An antibody Fv against a Bacillaceae antibiotic biosynthesis monooxygenase

Our starting design is an antibody Fv that lies across a largely helical face of its target, an antibiotic biosynthesis monooxygenase from Bacillaceae. Every structure and binding outcome we discuss is computed rather than measured.

Here is the target: MDRFGLFGKLTAKDGYGEQLASILLEASHAMKEVSGCELYVVSAAENEPDAVMVYEVWINEEAHKASLAMEATQNLIMQAKPIIAGMERISTFKPVGGKGL

And here is the starting Fv: VH: DVQLQESGPSLVKPSQTLSLTCSVTGDSIKLFPWSWIRKFPGNRLEYMGYVTYRGSTAYNPSLKSRISITRDTSKNQYYLDLNSVTTEDTATYYCANNVRGYWGQGTLVTVSA VL: DIVLTQSPATLSVTPGNSVSLSCRASQSVEYLLHWYQQKSHESPRLLIKATKFKNSGIPSRFSGSGSGTDFTLSINSVETEDFGMYFCQQSGGKHWTFGGGTKLEIK

Computed backbone of the complex, before any changes:
């Protein structure tokens, strides 16, 4: 099956951007144990201190959907929900290869 | 295995600056916020502040005029400076990464003439 | 500041019995309430993150519940190694605070 790529932007409530980034970094560390996750990159948004960008690559879309049910993922969602002002899936795509994959 | 270790003086005179070092092994201080927390006699915990992954700081408003948290990523260390101490600053000081749940052993600092 | 009020201040229990420790917040922290254990001469140990999620290595007898302003740490069948101080901590505000603690001691 085709790889599943996802690029998203999460925006924290005013002044919560560093906390949001920390929550997403915790998620990235948990992904080290998830074989279906090939790439999980957390980036600070330039000139937007409350925005965090996440770039993900999964072996397929079903692996990504399955990850949402993981206890570690649910923990991080509950931590983020009270401090999120918005979230946007910028793009989905089919990674065909590259350095790091 | 992540380890945090506080170091610095155990005795500081009033009006001086309390300076502590947290040495971190097993993880990079470039990731996550890294915190200073203190425990007063009588078991009250106070969150003092943290340095972020970007190197910016956030401080407890009650300490903001006299606290400074800095880091040296080349040494994987971060630091606490607390100015103008009084005997009410006597406490056990911990460095911590509360997101990951890591704490140092704590160091007792006594402020006395 | 968000004030966390823990009750009781001291809880005496016979090993094998179950207990509940209360933490009440002065304003809603939604689910951003965490529990720590601190035994004598030890650093605090994270037990429960975000109301109900056990930290790695935490025994199954510990559980957390609640939301908003009312939170509970439950210890089913207390063991002798469980005696010590228990603190709640909130991260719902921009400034994080701890509760005053509950001392769990042998009856």
């Amino acid at each position: 099956m085709d790889r599943f790529g996802l690029f998203g932007k999460l925006t924290a409530k005013d002044g919560y951007g560093e906390q949001l980034a920390s929550i997403l970094l915790e998620a990235s560390h948990a992904m080290k144990e998830v074989s279906g996750c090939e790439l999980y990159v957390v980036s600070a948004a330039e000139n937007e201190p409350d925005a965090v960008m996440v770039y993900e690559v999964w072996i397929n879309e079903e692996a990504h959907k399955a990850s949402l049910a993981m206890e570690a993922t649910q923990n991080l969602i509950m931590q983020a929900k009270p401090i999120i002002a918005g979230m946007e899936r910028i793009s989905t795509f089919k990674p065909v290869g590259g350095k790091g994959l | 295995d992540v380890q945090l270790q506080e170091s610095g003086p155990s005795l500081v005179k009033p009006s001086q600056t309390l300076s502590l070092t947290c040495s971190v092994t097993g993880d990079s201080i470039k990731l996550f916020p890294w915190s200073w927390i203190r425990k007063f006699p009588g078991n009250r915990l106070e969150y003092m502040g943290y340095v972020t992954y970007r190197g910016s700081t956030a401080y407890n408003p009650s300490l903001k005029s006299r606290i400074s948290i800095t880091r040296d990523t080349s040494k994987n260390q971060y630091y606490l400076d607390l100015n103008s101490v009084t005997t009410e600053d006597t406490a056990t000081y911990y460095c911590a990464n509360n997101v990951r749940g890591y704490w140092g052993q704590g160091t007792l600092v006594t402020v006395s003439a | 500041d968000i004030v966390l009020t823990q009750s009781p201040a001291t809880l005496s229990v016979t090993p094998g019995n179950s207990v509940s420790l209360s933490c009440r917040a002065s304003q809603s922290v939604e689910y951003l309430l965490h529990w720590y254990q601190q035994k004598s001469h030890e650093s605090p140990r994270l037990l429960i993150k975000a109301t109900k999620f056990k930290n790695s290595g935490i025994p199954s007898r510990f559980s957390g519940s609640g939301s908003g302003t009312d939170f509970t740490l439950s210890i089913n069948s207390v063991e002798t190694e469980d005696f010590g101080m228990y603190f709640c901590q909130q991260s719902g505000g921009k400034h994080w605070t701890f509760g005053g603690g509950t001392k769990l001691e042998i009856k």

H: and L: mark the binder's heavy and light chains, and target residues have no prefix. Numbering runs sequentially along each chain, not by an antibody scheme.

CDR-H1 rests on the helix bearing S22, L25, E26 and H29, while CDR-H2 gathers around E18. CDR-L1 and CDR-L2 cover the stretch from E71 to P82, and CDR-L3 reaches Y16 and Q19. We compare each variant with the parent, meaning the best design so far.

We begin with L:Y31F in CDR-L1 and L:K94I in CDR-L3. Predicted affinity decreases, so the starting design remains the parent. There, L:Y31 lies against M78, and L:K94 hydrogen-bonds to the D14 backbone and, through its own backbone, to Y16. Both substitutions remove polar groups, but the variant cannot be placed reliably enough to tell what happens to its contacts.

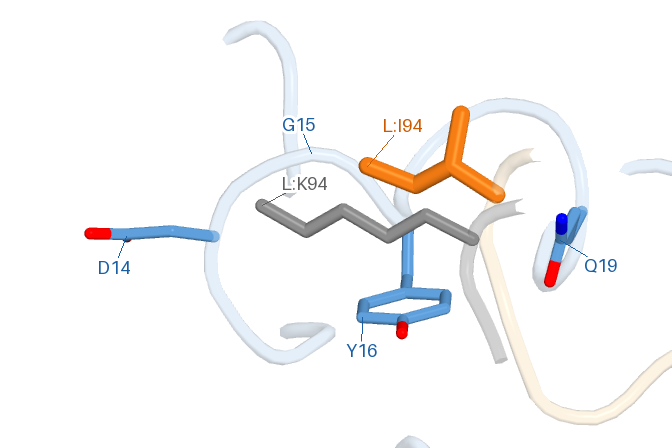
L:K94I is shown near D14, G15 and Y16, with the old side chain gray, the new one orange and target residues blue. In every panel, a dashed line is a polar contact in that particular model; the text counts only contacts that most of the models share.

Next come H:P33I in CDR-H1 and H:S56N in CDR-H2, and predicted affinity increases. Isoleucine keeps proline's contact with S22 and also reaches Q19. Where serine only grazes E18, the longer asparagine hydrogen-bonds to it, and H:T52 now does too. Better pairing of that carboxylate plausibly helps, though either substitution could be responsible. We carry both forward.

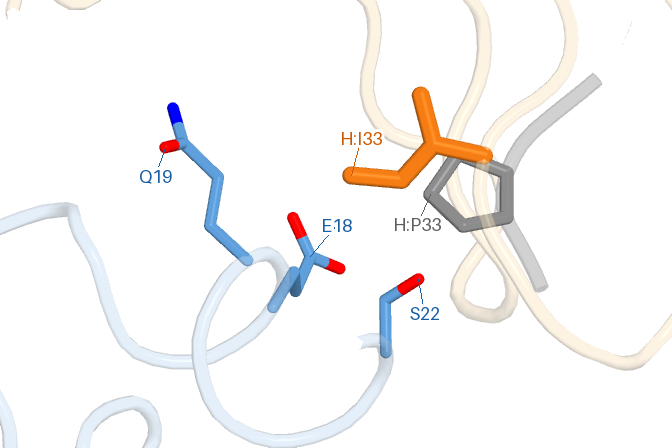
H:P33I is shown with E18, Q19 and S22.

With H:L31F in CDR-H1 and H:N56G, predicted affinity decreases, and we keep neither. Phenylalanine meets L25 as leucine does, but glycine has no side chain to offer E18. The missing hydrogen bond is the likelier cause.

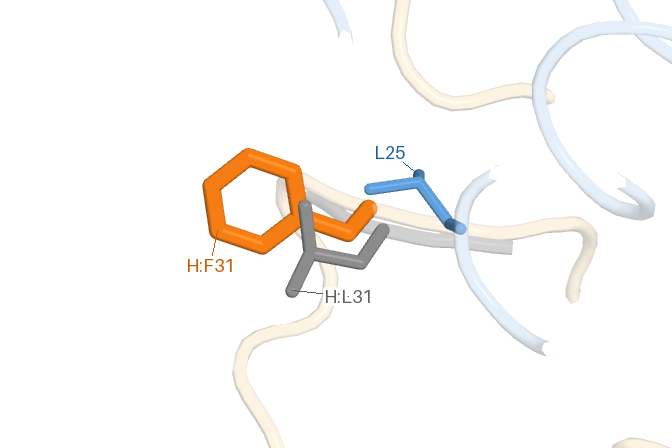
H:L31F appears beside L25.

Now take L:G92Y alone, in CDR-L3. Predicted affinity increases, giving us a new parent. The backbone hydrogen bond to Y16 survives, and the added ring settles against P82 and I83. Covering this nonpolar loop, which glycine cannot reach, probably explains the gain.

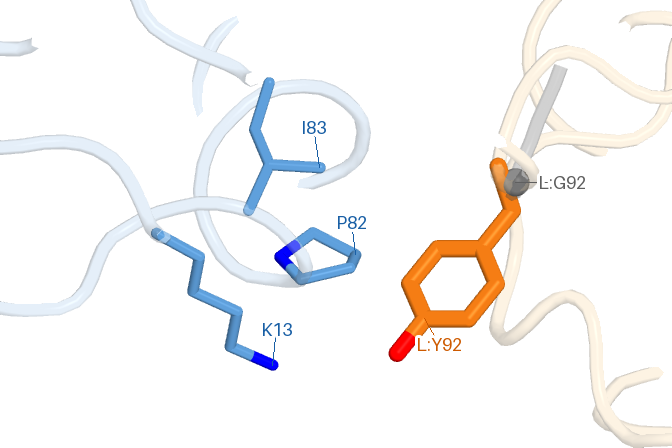
L:G92Y is shown with K13, P82 and I83.

Pairing H:I33Y with H:Y53R in CDR-H2 decreases predicted affinity, so the parent stays. The new tyrosine keeps Q19 but loses S22. Arginine gives up A44 and forms a salt bridge with E18, while H:T52 and H:N56 lose their hydrogen bonds to that glutamate. A new charge pair may not repay the loss of existing partners.

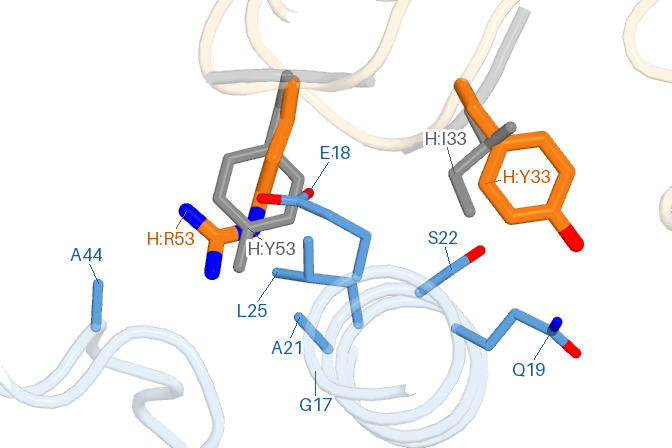
H:Y53R and H:I33Y appear among E18, Q19, S22 and A44.

What about H:L31F with H:I33G? Predicted affinity decreases sharply, and we discard the pair. Phenylalanine now only skims L25, and glycine drops Q19 and hardly reaches S22. Neighboring H:F32 loses S22 as well, suggesting that the loop sits less snugly on the helix.

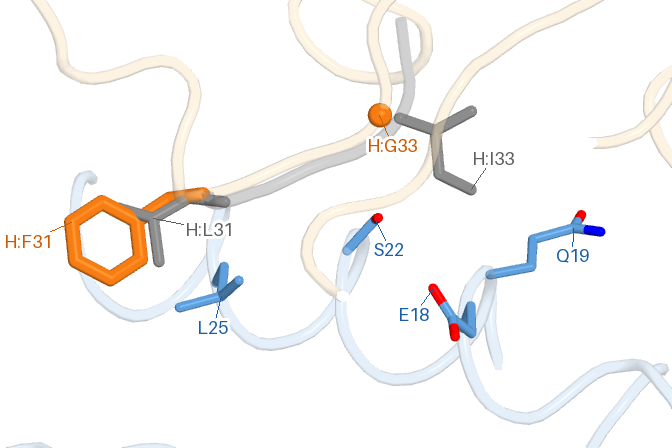
H:I33G and H:L31F are shown with Q19, S22 and L25.

H:T52S, in CDR-H2, leaves predicted affinity essentially unchanged. Serine touches and hydrogen-bonds to E18 just as threonine does, so the methyl group seems dispensable. The parent keeps threonine.

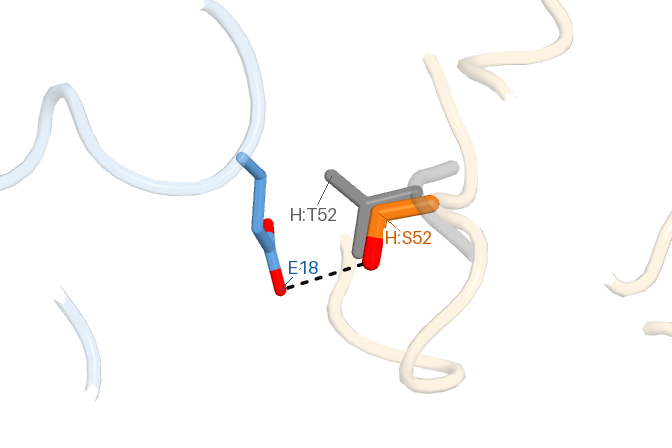
H:T52S appears beside E18.

When we combine H:L31G with L:G93R in CDR-L3, predicted affinity increases, and both join the parent. Their own contacts do not explain it: H:G31 mostly lets go of L25, and L:R93 merely brushes Y16, as its predecessor does. The benefit may be indirect, since in CDR-H3, H:V99 now meets S22 and E26, and H:R100 meets H29.

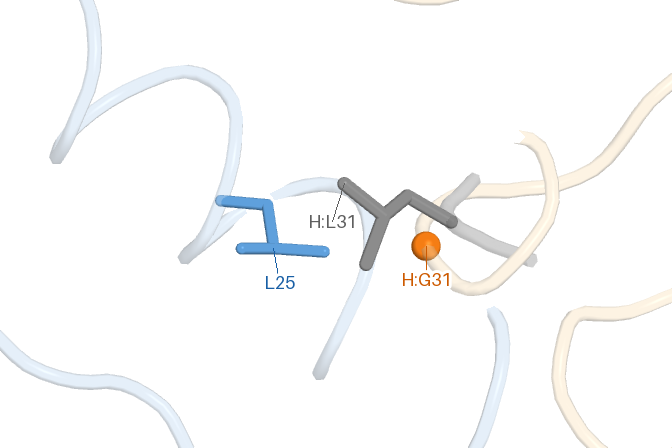
H:L31G is shown with L25.

The next variant carries H:T52E and, in CDR-L2, L:F53E. We see a large decrease in predicted affinity, and the parent stands. H:E52 sets a negative charge against E18 in place of a hydrogen bond, and H:N56 loses E18 too. L:E53 retains only N75 of the ring's contacts with E71, Q74, N75 and M78. Repulsion and lost packing may both contribute.

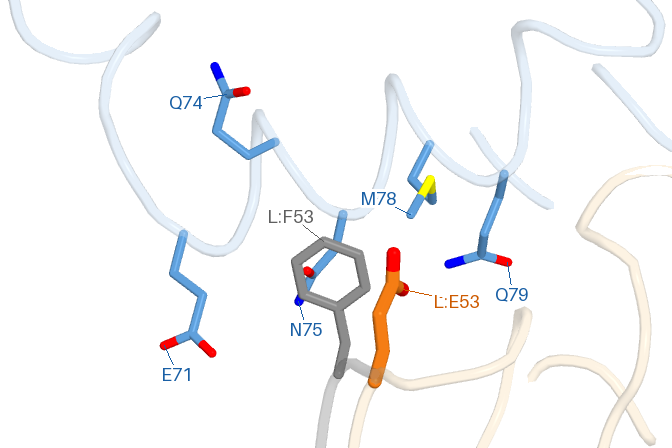
L:F53E appears with E71, Q74, N75 and M78.

Within CDR-H2, H:T52H plus H:R54Y decreases predicted affinity steeply, and neither is retained. Histidine touches E18 without threonine's hydrogen bond. Tyrosine leans on A44, forfeiting arginine's salt bridge to E18 and its hydrogen bond to the A45 backbone. CDR-H3 also loses contacts. These rings seem poor replacements for well-placed donors.

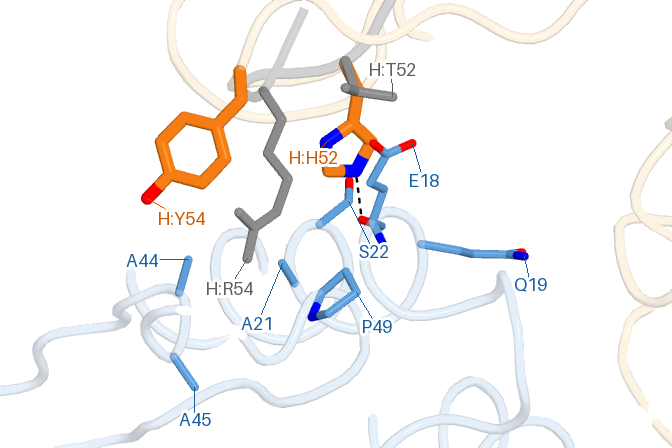
H:R54Y and H:T52H are shown with E18, A44 and A45.

For H:Y53F with L:Y92T, predicted affinity decreases, so we stay with the parent. Phenylalanine preserves the contacts with E18 and A21 and adds A44. Threonine, however, loses P82, I83 and the backbone bond to Y16, making the light-chain substitution the stronger suspect.

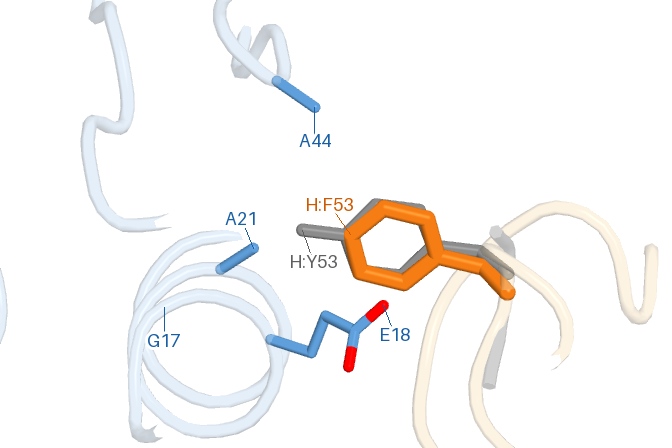
H:Y53F appears with E18, A21 and A44.

Now consider H:F32Y in CDR-H1 with L:K94L. Predicted affinity decreases, and we set both aside. Tyrosine loses the ring's contact with E26 but adds hydrogen bonds to H29 and the L25 backbone. Leucine loses lysine's bond to the G15 backbone and finds no lasting partner. Either could be at fault; new hydrogen bonds do not guarantee a net gain.

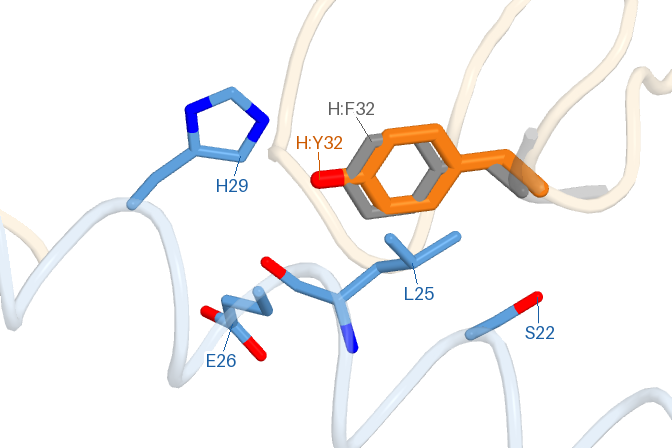
H:F32Y is shown with S22, L25, E26 and H29.

H:F32W together with H:N56Y also decreases predicted affinity, leaving the parent in place. Tryptophan covers the same residues as phenylalanine. Tyrosine, though, scarcely reaches E18, which loses its hydrogen bonds from H:N56 and H:T52 and its salt bridge with H:R54. That disruption is the probable cost.

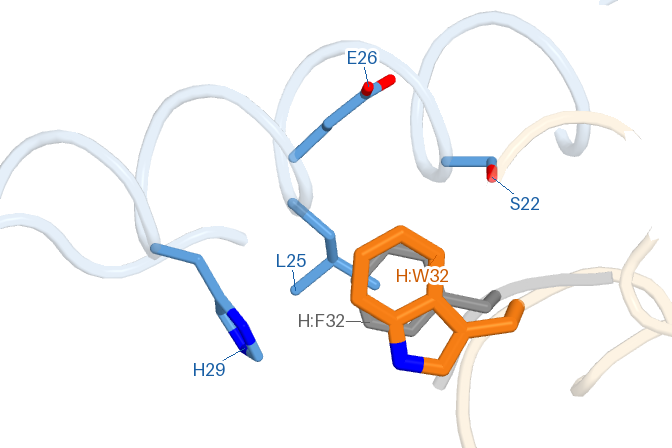
H:F32W appears with S22, L25, E26 and H29.

With H:F32D and L:Y31H, predicted affinity increases, and this variant becomes the parent. Aspartate gives up E26 and H29, stays against S22 and L25, and gains a hydrogen bond to S22. Histidine rests on M78 as tyrosine does. The gain comes even though H:R54 loses its salt bridge. Pairing a carboxylate with serine may help, but we cannot separate the two substitutions.

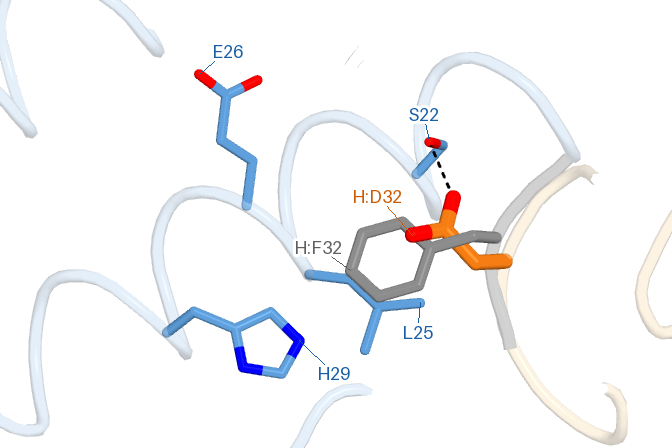
H:F32D is shown with S22, L25, E26 and H29.

Back in CDR-H2, H:Y53R and H:R54E produce a large decrease in predicted affinity, and we keep neither. H:R53 forms a salt bridge with E18 but abandons A21 and A44. H:E54 loses the bond to the A45 backbone, and H:N56 releases E18. An acid so near E18 is probably unwelcome.

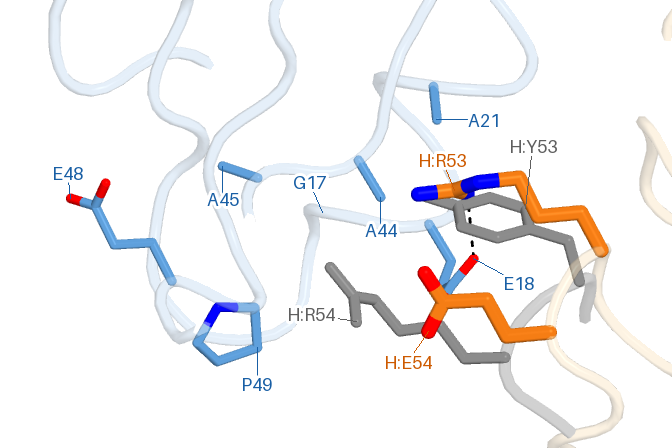
H:Y53R and H:R54E appear among E18, A21, A44 and A45.

Turning to the light chain, we have L:L32H in CDR-L1 with L:K94S. Predicted affinity decreases greatly, so the parent holds. Leucine sits against Q79 and P82, whereas histidine makes no stable contact, and nearby contacts with P82, M78 and Y16 disappear. Serine makes none either, but the lysine it replaces only brushes G15 and Y16 in this parent, so losing leucine likely matters more.

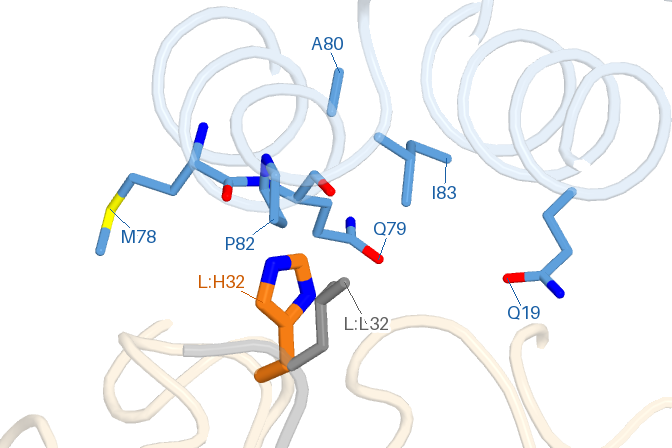
L:L32H is shown with M78, Q79 and P82.

Combining H:R54E with L:T51R in CDR-L2 decreases predicted affinity sharply, and neither goes forward. Glutamate still touches E18, like charge against like, but lacks arginine's bond to the A45 backbone. L:R51 just grazes M78, where threonine has no steady contact, and its neighbors L:K49 and L:A50 lose packing against E26 and Q79, respectively. Repulsion at E18 again fits, although H:R54E is never tested alone.

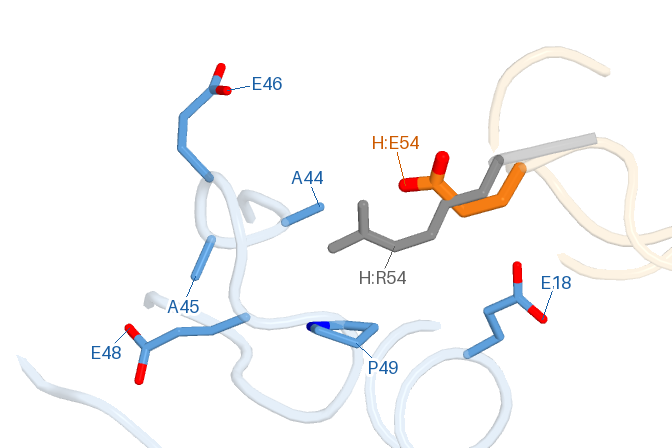
H:R54E appears with E18, A45, E46 and E48.

The best design overall therefore carries H:L31G, H:F32D, H:P33I, H:S56N, L:Y31H, L:G92Y and L:G93R. Its predicted affinity is far above that of the start, and its interface is modelled with confidence.

Here is its sequence: VH: DVQLQESGPSLVKPSQTLSLTCSVTGDSIKGDIWSWIRKFPGNRLEYMGYVTYRGNTAYNPSLKSRISITRDTSKNQYYLDLNSVTTEDTATYYCANNVRGYWGQGTLVTVSA VL: DIVLTQSPATLSVTPGNSVSLSCRASQSVEHLLHWYQQKSHESPRLLIKATKFKNSGIPSRFSGSGSGTDFTLSINSVETEDFGMYFCQQSYRKHWTFGGGTKLEIK

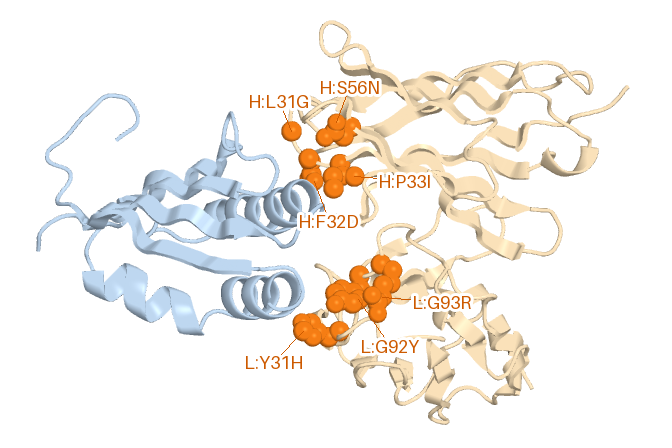
The whole final complex shows the target in pale blue, the binder in pale orange and side chains that differ from the start as orange spheres.

So what does this target want? Around E18, the predictions favor compact hydrogen-bond donors: threonine or serine at H:52 and asparagine at H:56. Beside them they favor an aromatic ring at H:53, over A21 and A44, and arginine at H:54, reaching the A45 backbone. Near S22 they prefer isoleucine at H:33, aspartate at H:32 and glycine at H:31, though each arrives with another substitution.

On the light chain, the predictions favor nonpolar coverage: leucine at L:32 against Q79 and P82, phenylalanine at L:53 along the helix from E71 to M78, and tyrosine at L:92 over P82 and I83, the one gain traced to a single substitution. They argue against making those side chains small or strongly polar, against acids at H:52 or H:54, and against bulky replacements that cost E18 its hydrogen bonds.